Redesigning a nanobody against a RelE/ParE family toxin

The starting design is a nanobody of 126 residues, modelled against a bacterial RelE/ParE family toxin from a type II toxin-antitoxin system.

Target sequence: MPFEIILAPEANADLRGIRAFHRAEILGAIDSHLQYAPTNLSRSRIKRLRLIDSPAYRLRVGDYRVYYDVNDDAQTVNILRVIHKGDSARYLGEAGGDA

Starting design: QVQLVESGGGLVQAGGSLRLSCAASGRTLSTYTIGWFRQAQGKEREFVATIPLAFGDTYYTNSVKGRFTISRDDATNTVYLQMNSLKPEDTAIYYCAARRQLSAAGADRPESYDYWGQGTQVTVSS

Here is the predicted structure of the unmutated complex.
């Protein structure tokens, strides 16, 4: 049973700022990897982020990182942000902080 | 689970216009690609137009390009199909459909859509 993918408003805004070619690749990867097995960790593609409560997971797509949470009971994947790799450390520092 | 309801169909003379609406409940349409399909009497459903998530380009079947415009209003959870310069060959039941798949690949194929409305009849008289 596939997971329902939900784009948070911030993730939608992130995607609008990404060039169409890269956006299409990111959306294809979300479709391929997150609808059926969003918690299936891999060596490099899907990573669990254990040092912070949210986002709990990251999907790597080329130079971009898709940060998301999974709710198994609701069968949903909440896409929180889509960040270029050059900005990921800053984002994760802010996401792990107390706001 | 999303539920879709089409409205706005009817009888119109050739050259006229109609605006179809697809209203959704249960989930917001902003997380789905929405397509319009049509089915003439005795024929298979055929692709008309699709609008991916709010940041994607719209696509149209060749026979409606320049005459039909698909749009979405996320505030009212509604997708529209503005149909101008209608021809008798546009006569069909028009269906809206929603798909979970975020990419545009295959969005012209009915089998890639997960949720369907009941349809609204459009009849174009000469």
């Amino acid at each position: 049973m596939p997971f329902e993918i939900i784009l948070a408003p911030e993730a939608n805004a992130d995607l609008r700022g990404i060039r169409a070619f890269h956006r299409a690749e990111i959306l294809g990867a979300i479709d391929s990897h997150l609808q059926y097995a969003p918690t299936n960790l891999s060596r490099s593609r899907i990573k669990r982020l254990r040092l912070i409560d949210s986002p709990a997971y990251r999907l790597r797509v080329g130079d971009y990182r898709v940060y998301y949470d999974v709710n198994d009971d609701a069968q949903t994947v909440n896409i929180l942000r889509v960040i270029h790799k050059g900005d990921s450390a800053r984002y994760l520092g802010e996401a792990g902080g107390d706001a | 689970q999303v539920q879709l309801v089409e409205s706005g169909g009817g009888l119109v003379q050739a050259g006229g216009s109609l605006r179809l609406s697809c209203a959704a409940s249960g989930r917001t349409l902003s997380t789905y690609t929405i397509g319009w399909f049509r089915q003439a009497q005795g024929k298979e459903r055929e692709f008309v137009a699709t609008i991916p998530l709010a940041f994607g380009d719209t696509y149209y079947t060749n026979s409606v390009k320049g005459r039909f415009t698909i749009s979405r209003d996320d505030a009212t959870n509604t997708v529209y199909l503005q149909m101008n310069s209608l021809k008798p060959e546009d006569t069909a039941i028009y269906y809206c459909a929603a798909r979970r798949q975020l990419s545009a690949a295959g969005a012209d194929r009915p089998e890639s859509y997960d949720y369907w409305g009941q349809g609204t009849q459009v009849t174009v008289s000469s």

All structures and changes in binding here come from prediction, not measurement. Residues are numbered sequentially along each chain rather than by an antibody scheme.

All three binding loops meet the toxin. CDR1 lies against a strand, where binder R27 forms a salt bridge with target E4, binder Y32 hydrogen-bonds to the same glutamate, and binder T31 rests on target I6. In CDR2, the backbone of A54 hydrogen-bonds to target R16, while F55 sits among the target's helical residues N12, L15, R16, R23 and L27. In CDR3, L102 nestles against target I5, L27 and I30. Target D31 touches binder Q101 and hydrogen-bonds with binder L102 and S103, and the backbone of binder R100 bonds to target Q35. This design is the first lead, and every substitution is made in the binder.

Candidate 1. A54Q+S103T alters two small residues that hydrogen-bond to target R16 and D31, respectively. Should the binder carry this pair, its affinity is predicted to fall. The model finds no reliable placement for the variant, so its contacts cannot be read. Either larger side chain may crowd a close approach to the target, and the starting design remains the current lead.

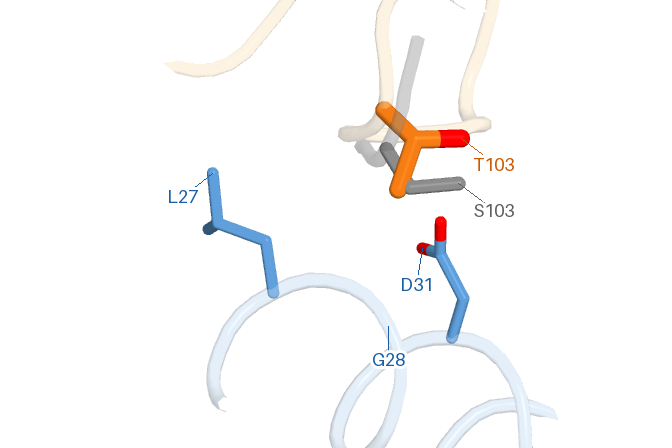
S103T beside target L27, G28 and D31, with the old side chain in gray, the new one in orange and target residues in blue. Dashes in these pictures mark polar contacts in a single prediction; only those that persist from model to model count as bonds in the text.

Candidate 2. L53A+F55N replaces a leucine that grazes target L7 and the phenylalanine lying across the target's helices. Predicted affinity for this variant stays about the same, and it is not carried forward. Binder N55 leans on target R16 and makes a backbone hydrogen bond to target R23. Binder A54 gives up its bond to target R16 but settles against target L15 and L27, which may compensate for the missing ring.

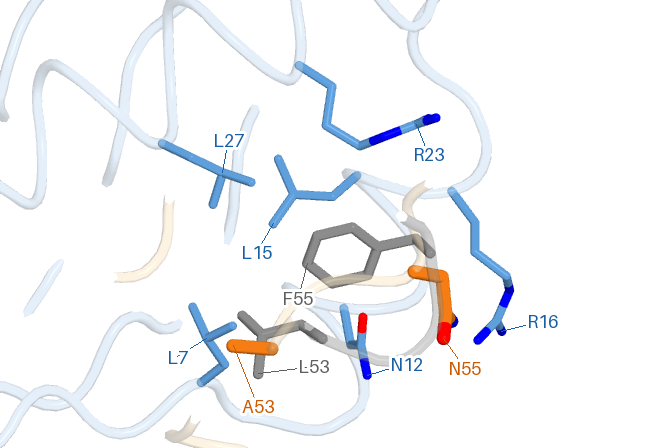
L53A+F55N with target L7, N12, L15, R16, R23 and L27.

Candidate 3. D57E+Q101L changes an aspartate with no lasting target contact and the glutamine resting on target D31. With these substitutions, the binder's modelled hold on the target tightens, and the variant becomes the current lead. Binder E57 still has no steady partner, L101 stays against target D31, and L102 gains contact with target L7. A nonpolar residue at 101 may help seat CDR3, although the effects of the two substitutions cannot be separated.

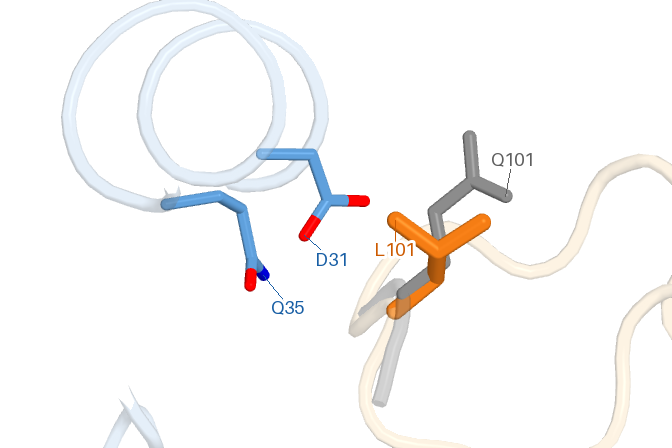
Q101L beside target D31 and Q35.

Candidate 4. R27G+F55I removes the arginine touching target E4 and exchanges the ring that now contacts target L15, R16 and R23. The binding computed for this variant is weaker than that of the current lead. Binder G27 has no stable contact, I55 touches target R23 and L27, and Y32 loses its bond to target E4. New hydrogen bonds to target I5 and Q35 apparently do not make up for the losses, and glycine may also make CDR1 more flexible.

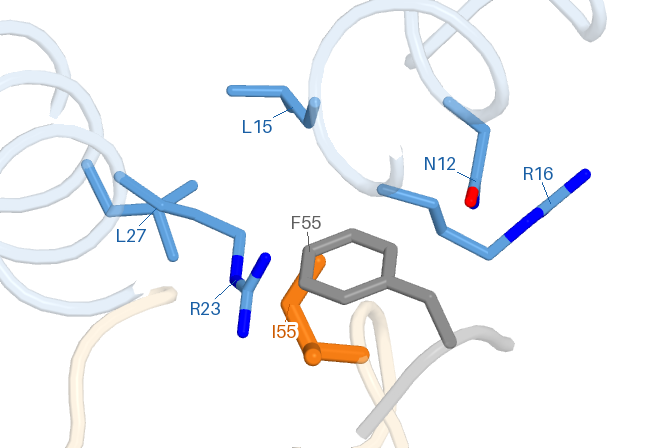
F55I among target N12, L15, R16, R23 and L27.

Candidate 5. Y32H+T33W replaces the tyrosine bonded to target E4 and a threonine with no regular partner on the target. After this change, the binder is predicted to bind far more tightly, and the variant becomes the current lead. Binder H32 hydrogen-bonds to the backbone of target I5. Around it, R27 regains its salt bridge to target E4, S30 bonds to that glutamate too, and L29 takes over from T31 against target I6. The smaller histidine may let CDR1 fit the strand better. W33 makes no steady target contact, but could contribute by shaping the loops.

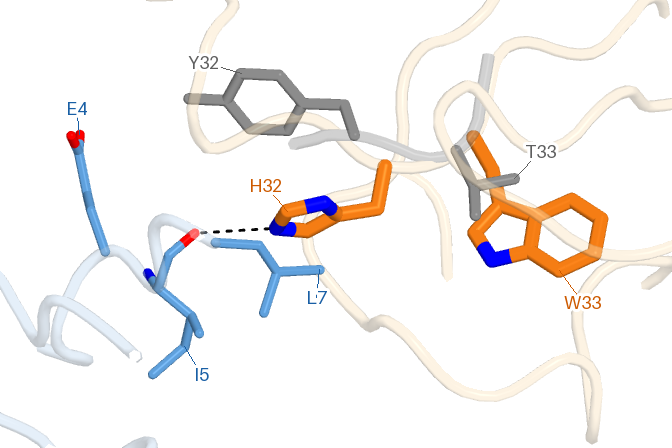
Y32H+T33W near target E4, I5 and L7.

Candidate 6. L101V+L102F changes both CDR3 leucines. The first lies against target D31 and Q35, while the second fits among target L7, L27 and I30 and makes a backbone bond to target D31. Should the binder carry these substitutions, its affinity is expected to fall sharply. No dependable complex emerges. Phenylalanine may be too bulky for the hydrophobic patch, or valine, which branches close to the backbone, may distort the loop.

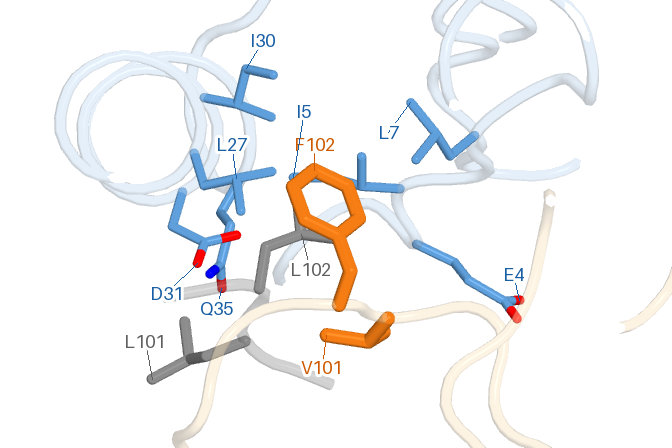
L101V+L102F with target L7, L27, I30, D31 and Q35.

Candidate 7. R100N+L102G shortens the arginine touching target P2 and removes the side chain lodged among target L7, L27 and I30. Predicted affinity goes down steeply, and the binder's position becomes uncertain. Glycine offers no side chain to bury and frees the backbone, a plausible cause, though R100N may share the cost.

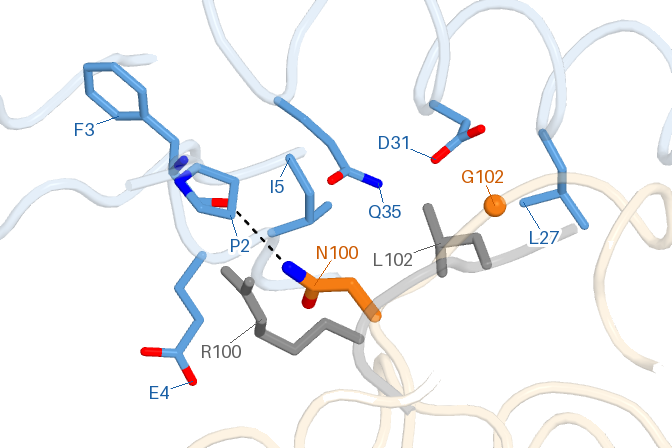
R100N+L102G near target P2, I5, L27, D31 and Q35.

Candidate 8. R27F+L29F puts aromatic rings in place of the arginine paired with target E4 and the leucine on target I6. With this pair, the predicted hold on the target loosens greatly. Neither ring finds a lasting contact. Binder T28 and S103 gain hydrogen bonds to target E4 and D31, respectively, but these seem a poor exchange for the salt bridge and the nonpolar packing.

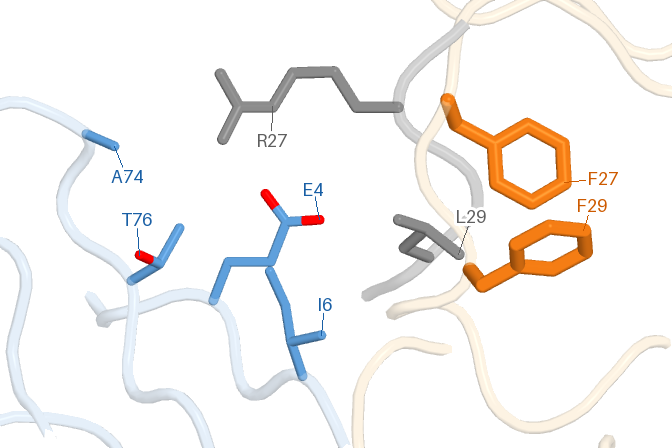
R27F+L29F near target E4, I6, A74 and T76.

Candidate 9. S30M+S103F enlarges two serines, one hydrogen-bonded to target E4 and the other bonded through its backbone to target D31. This variant's binding is computed to be far weaker than that of the current lead. The model cannot place it with confidence. Both serines lie close to acidic side chains, where large nonpolar groups may find neither room nor suitable partners.

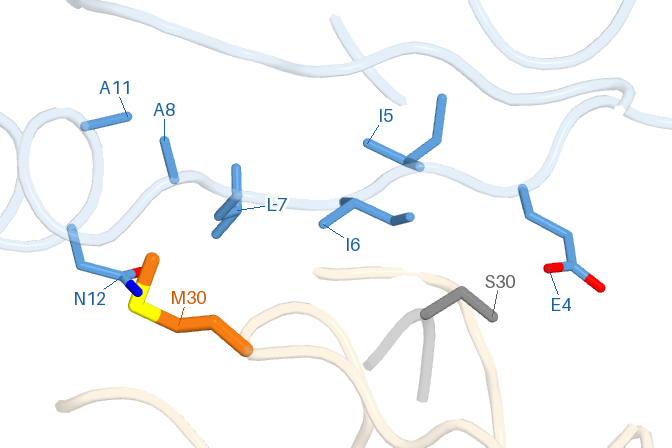
S30M, laid onto the earlier design's pose, near target E4, I5, I6 and L7.

Candidate 10. F55E+R100K replaces the ring covering target L7, L15, R16, R23 and L27, along with the arginine beside target P2. After these substitutions, the binder is expected to bind much more loosely, and no trustworthy arrangement is found. Glutamate might seem a match for the target's arginines, but the patch also holds leucines. Burying a charge there may cost more than the neutral asparagine of candidate 2 does. The lysine's contribution is unresolved.

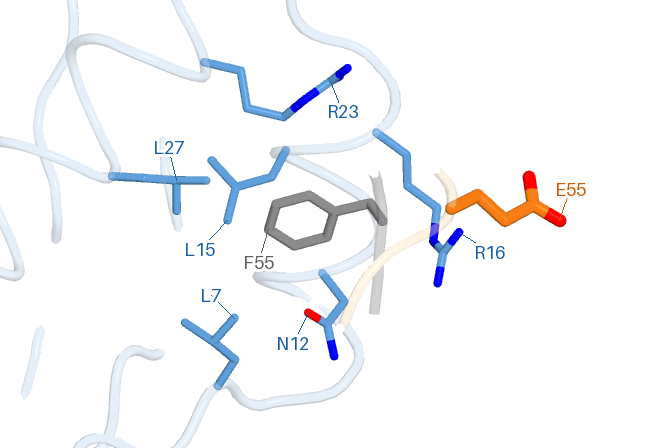
F55E, laid onto the earlier design's pose, among target L7, L15, R16, R23 and L27.

Candidate 11. L101P+L102R exchanges the leucine on target D31 and Q35 and its neighbor among target L7, L27 and I30. Should the binder carry both, its predicted affinity drops markedly. The bound geometry is unreliable, so any explanation rests on chemistry alone. Proline restricts the loop's backbone, and arginine would bring a charge into a nonpolar site.

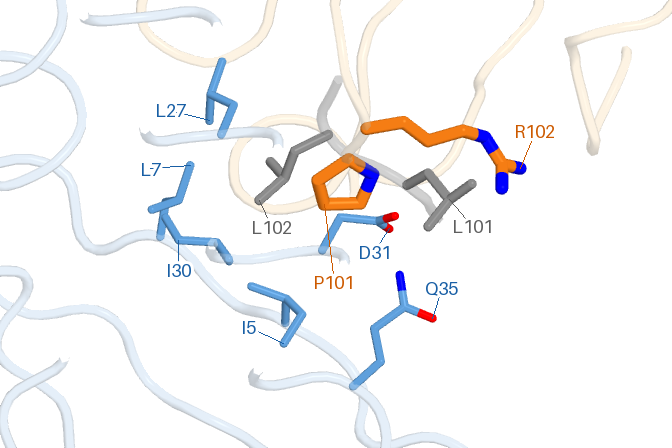
L101P+L102R with target I5, L7, L27, I30, D31 and Q35.

Candidate 12. A54P+L101V alters the alanine whose backbone bonds to target R16 and the leucine against target D31 and Q35. Predicted affinity for the variant goes far down, with no well-defined docking. Proline may bend CDR2 out of position. L101V also appears in candidate 6, which casts suspicion on it, but neither candidate tests it alone.

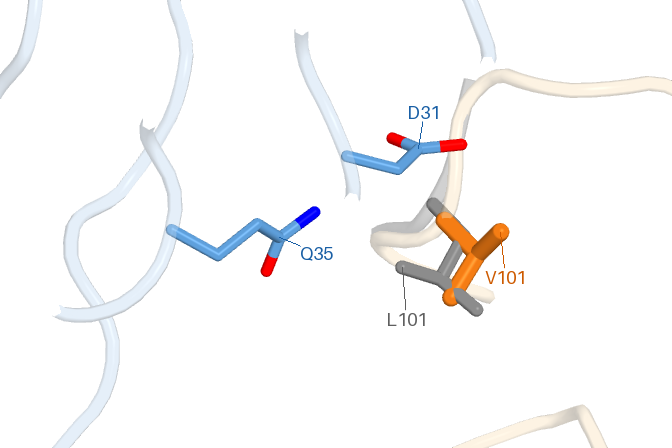
L101V beside target D31 and Q35.

Candidate 13. S30R+H32N replaces the residues that hydrogen-bond to target E4 and to the backbone of target I5. With this change, the modelled hold loosens substantially. Binder R30 touches target E4 and I6 and makes a backbone bond to the glutamate, but N32 has no steady partner. Also lost are the salt bridge from binder R27, the contact of L29 with target I6, and that of F55 with target L7. The new arginine's contacts apparently cannot replace the original network.

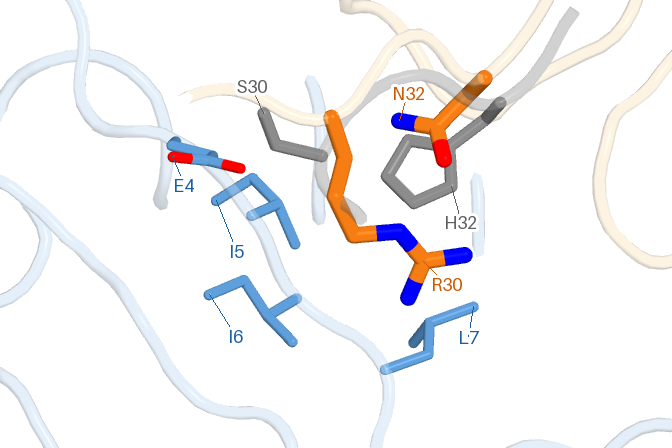
S30R+H32N along target E4, I5, I6 and L7.

Candidate 14. H32Y+P52L restores tyrosine in place of the histidine bonded to target I5, and replaces a proline with no persistent target contact. Binding for this variant is predicted to be much weaker than that of the current lead. The binder shifts, and Y32 bonds to target E4 while L52 remains unengaged. Binder T31 gains contacts with target I5 and L7, but L29 and S30 lose theirs on the strand, and binder R72 approaches target R16. Both the CDR1 rearrangement and repulsion between these arginines may contribute.

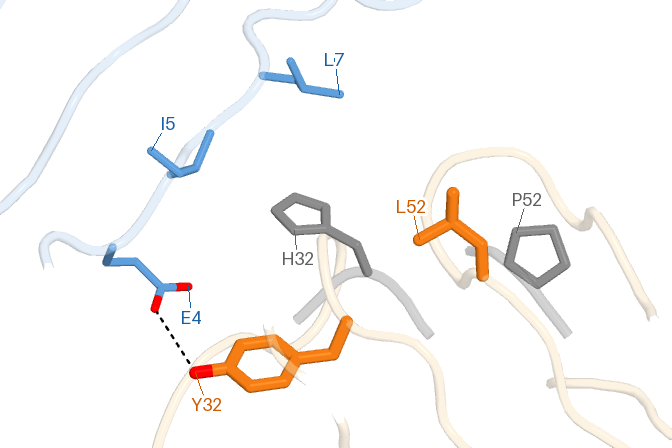
H32Y+P52L with target E4, I5 and L7.

Candidate 15. H32Y+L101Q returns two positions to their starting residues, removing the histidine on the backbone of target I5 and the leucine on target D31 and Q35. After these reversions, the binder is predicted to bind far more loosely. Binder Y32 bonds to target E4, and Q101 touches target D31. The R27 salt bridge, L29 packing and S30 hydrogen bond all disappear from CDR1. The last two losses echo candidate 14, suggesting that histidine supports an arrangement that W33 does not maintain without it.

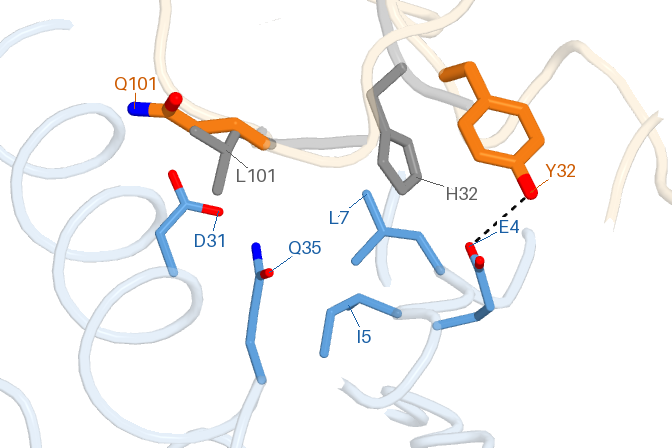
H32Y+L101Q with target E4, I5, L7, D31 and Q35.

Candidate 16. S30D+A54G changes the serine bonded to target E4 and the alanine bonded to target R16. Should the binder carry this pair, its affinity is expected to fall a long way. Binder D30 only brushes target I5, and G54 scarcely reaches target N12. CDR3 picks up some contacts, but L29 leaves target I6, H32 loses its bond to target I5, and L102 leaves target L7. Repulsion between the new aspartate and target E4 is a likely factor, perhaps compounded by a more flexible CDR2.

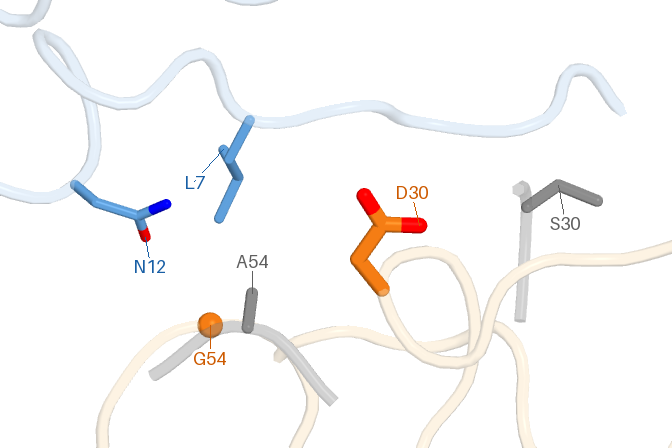
S30D+A54G near target L7 and N12, with the old binder laid onto the new pose.

Candidate 17. A54P+L102M replaces the alanine at target R16 and the leucine among target L7, L27 and I30. Predicted affinity goes down sharply, and the model settles on no convincing complex. Methionine is hydrophobic but lacks leucine's branched shape. Because A54P also accompanies the large loss in candidate 12, the result cannot be assigned to methionine alone.

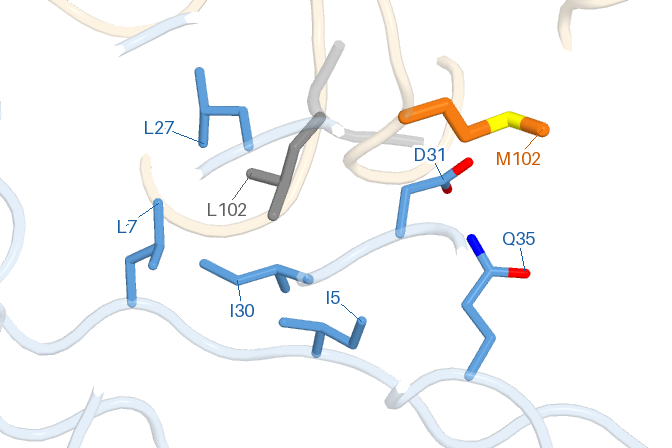
L102M among target I5, L7, L27, I30, D31 and Q35.

Candidate 18. L29F+S103T enlarges the leucine on target I6 and the serine whose backbone bonds to target D31. With these substitutions, the computed hold on the target loosens. Both new residues keep those contacts. Farther away, binder A54 loses its bond to target R16 while F55 gains contact with target N12. The contacts do not clearly explain the decline.

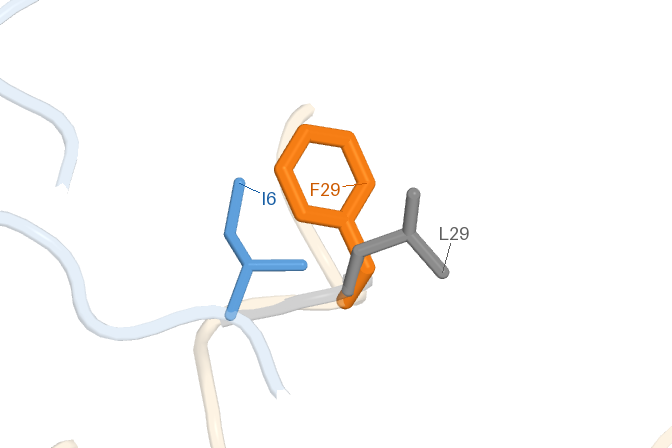
L29F beside target I6.

Candidate 19. L29S+L101R puts polar residues in place of two leucines, one on target I6 and one on target D31 and Q35. The binding predicted for this variant is weaker than that of the current lead. Binder S29 still touches target I6, and R101 keeps target D31 but not Q35. Binder R27 trades its salt bridge for a hydrogen bond to the backbone of target A74. The new arginine forms no salt bridge with target D31, so there may be little to offset the reduced nonpolar contact.

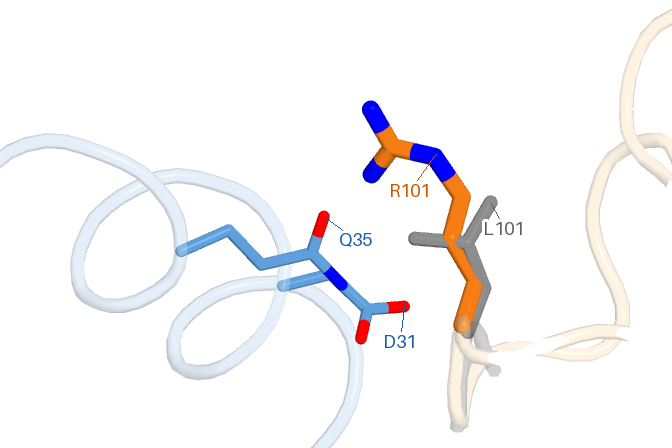
L101R beside target D31 and Q35.

The best design overall is candidate 5, which carries Y32H+T33W+D57E+Q101L. It is predicted to bind far more strongly than the starting design, and its interface is modelled with confidence.

Final design: QVQLVESGGGLVQAGGSLRLSCAASGRTLSTHWIGWFRQAQGKEREFVATIPLAFGETYYTNSVKGRFTISRDDATNTVYLQMNSLKPEDTAIYYCAARRLLSAAGADRPESYDYWGQGTQVTVSS

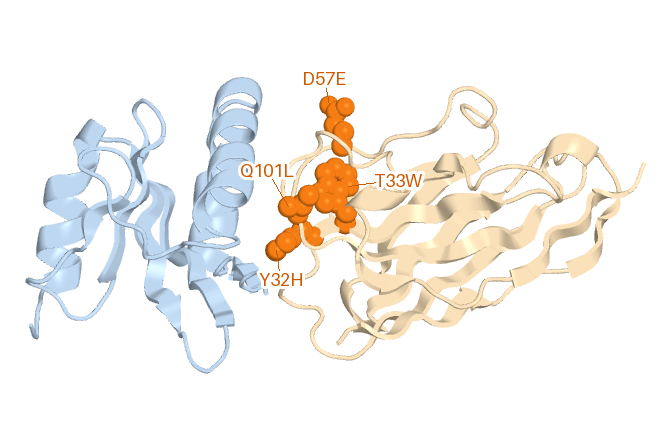
The final complex, with the target in pale blue, the binder in pale orange and side chains that differ from the start as orange spheres.

Along the target's strand, the predictions favor a cooperating set of CDR1 residues: arginine at 27 and a small, neutral hydrogen-bond donor at 30 for target E4, leucine at 29 for target I6, and histidine at 32 for the backbone of target I5. In CDR3 they favor leucine at 101 against target D31 and Q35, leucine at 102 among target L7, L27 and I30, and serine at 103, with backbone bonds to target D31. In CDR2, alanine at 54 and phenylalanine at 55 suit the helical face, although asparagine at 55 is tolerated alongside L53A in the starting design. Binder W33 and E57 arrive with the gains, but their own contributions are unknown.

Since all substitutions come in pairs, the cautions are inferences. The predictions disfavor acidic residues at binder positions 30 and 55, proline at 54 or 101, added bulk at 103, a return to tyrosine at 32, and the loss of R27 or either of the leucines in CDR3.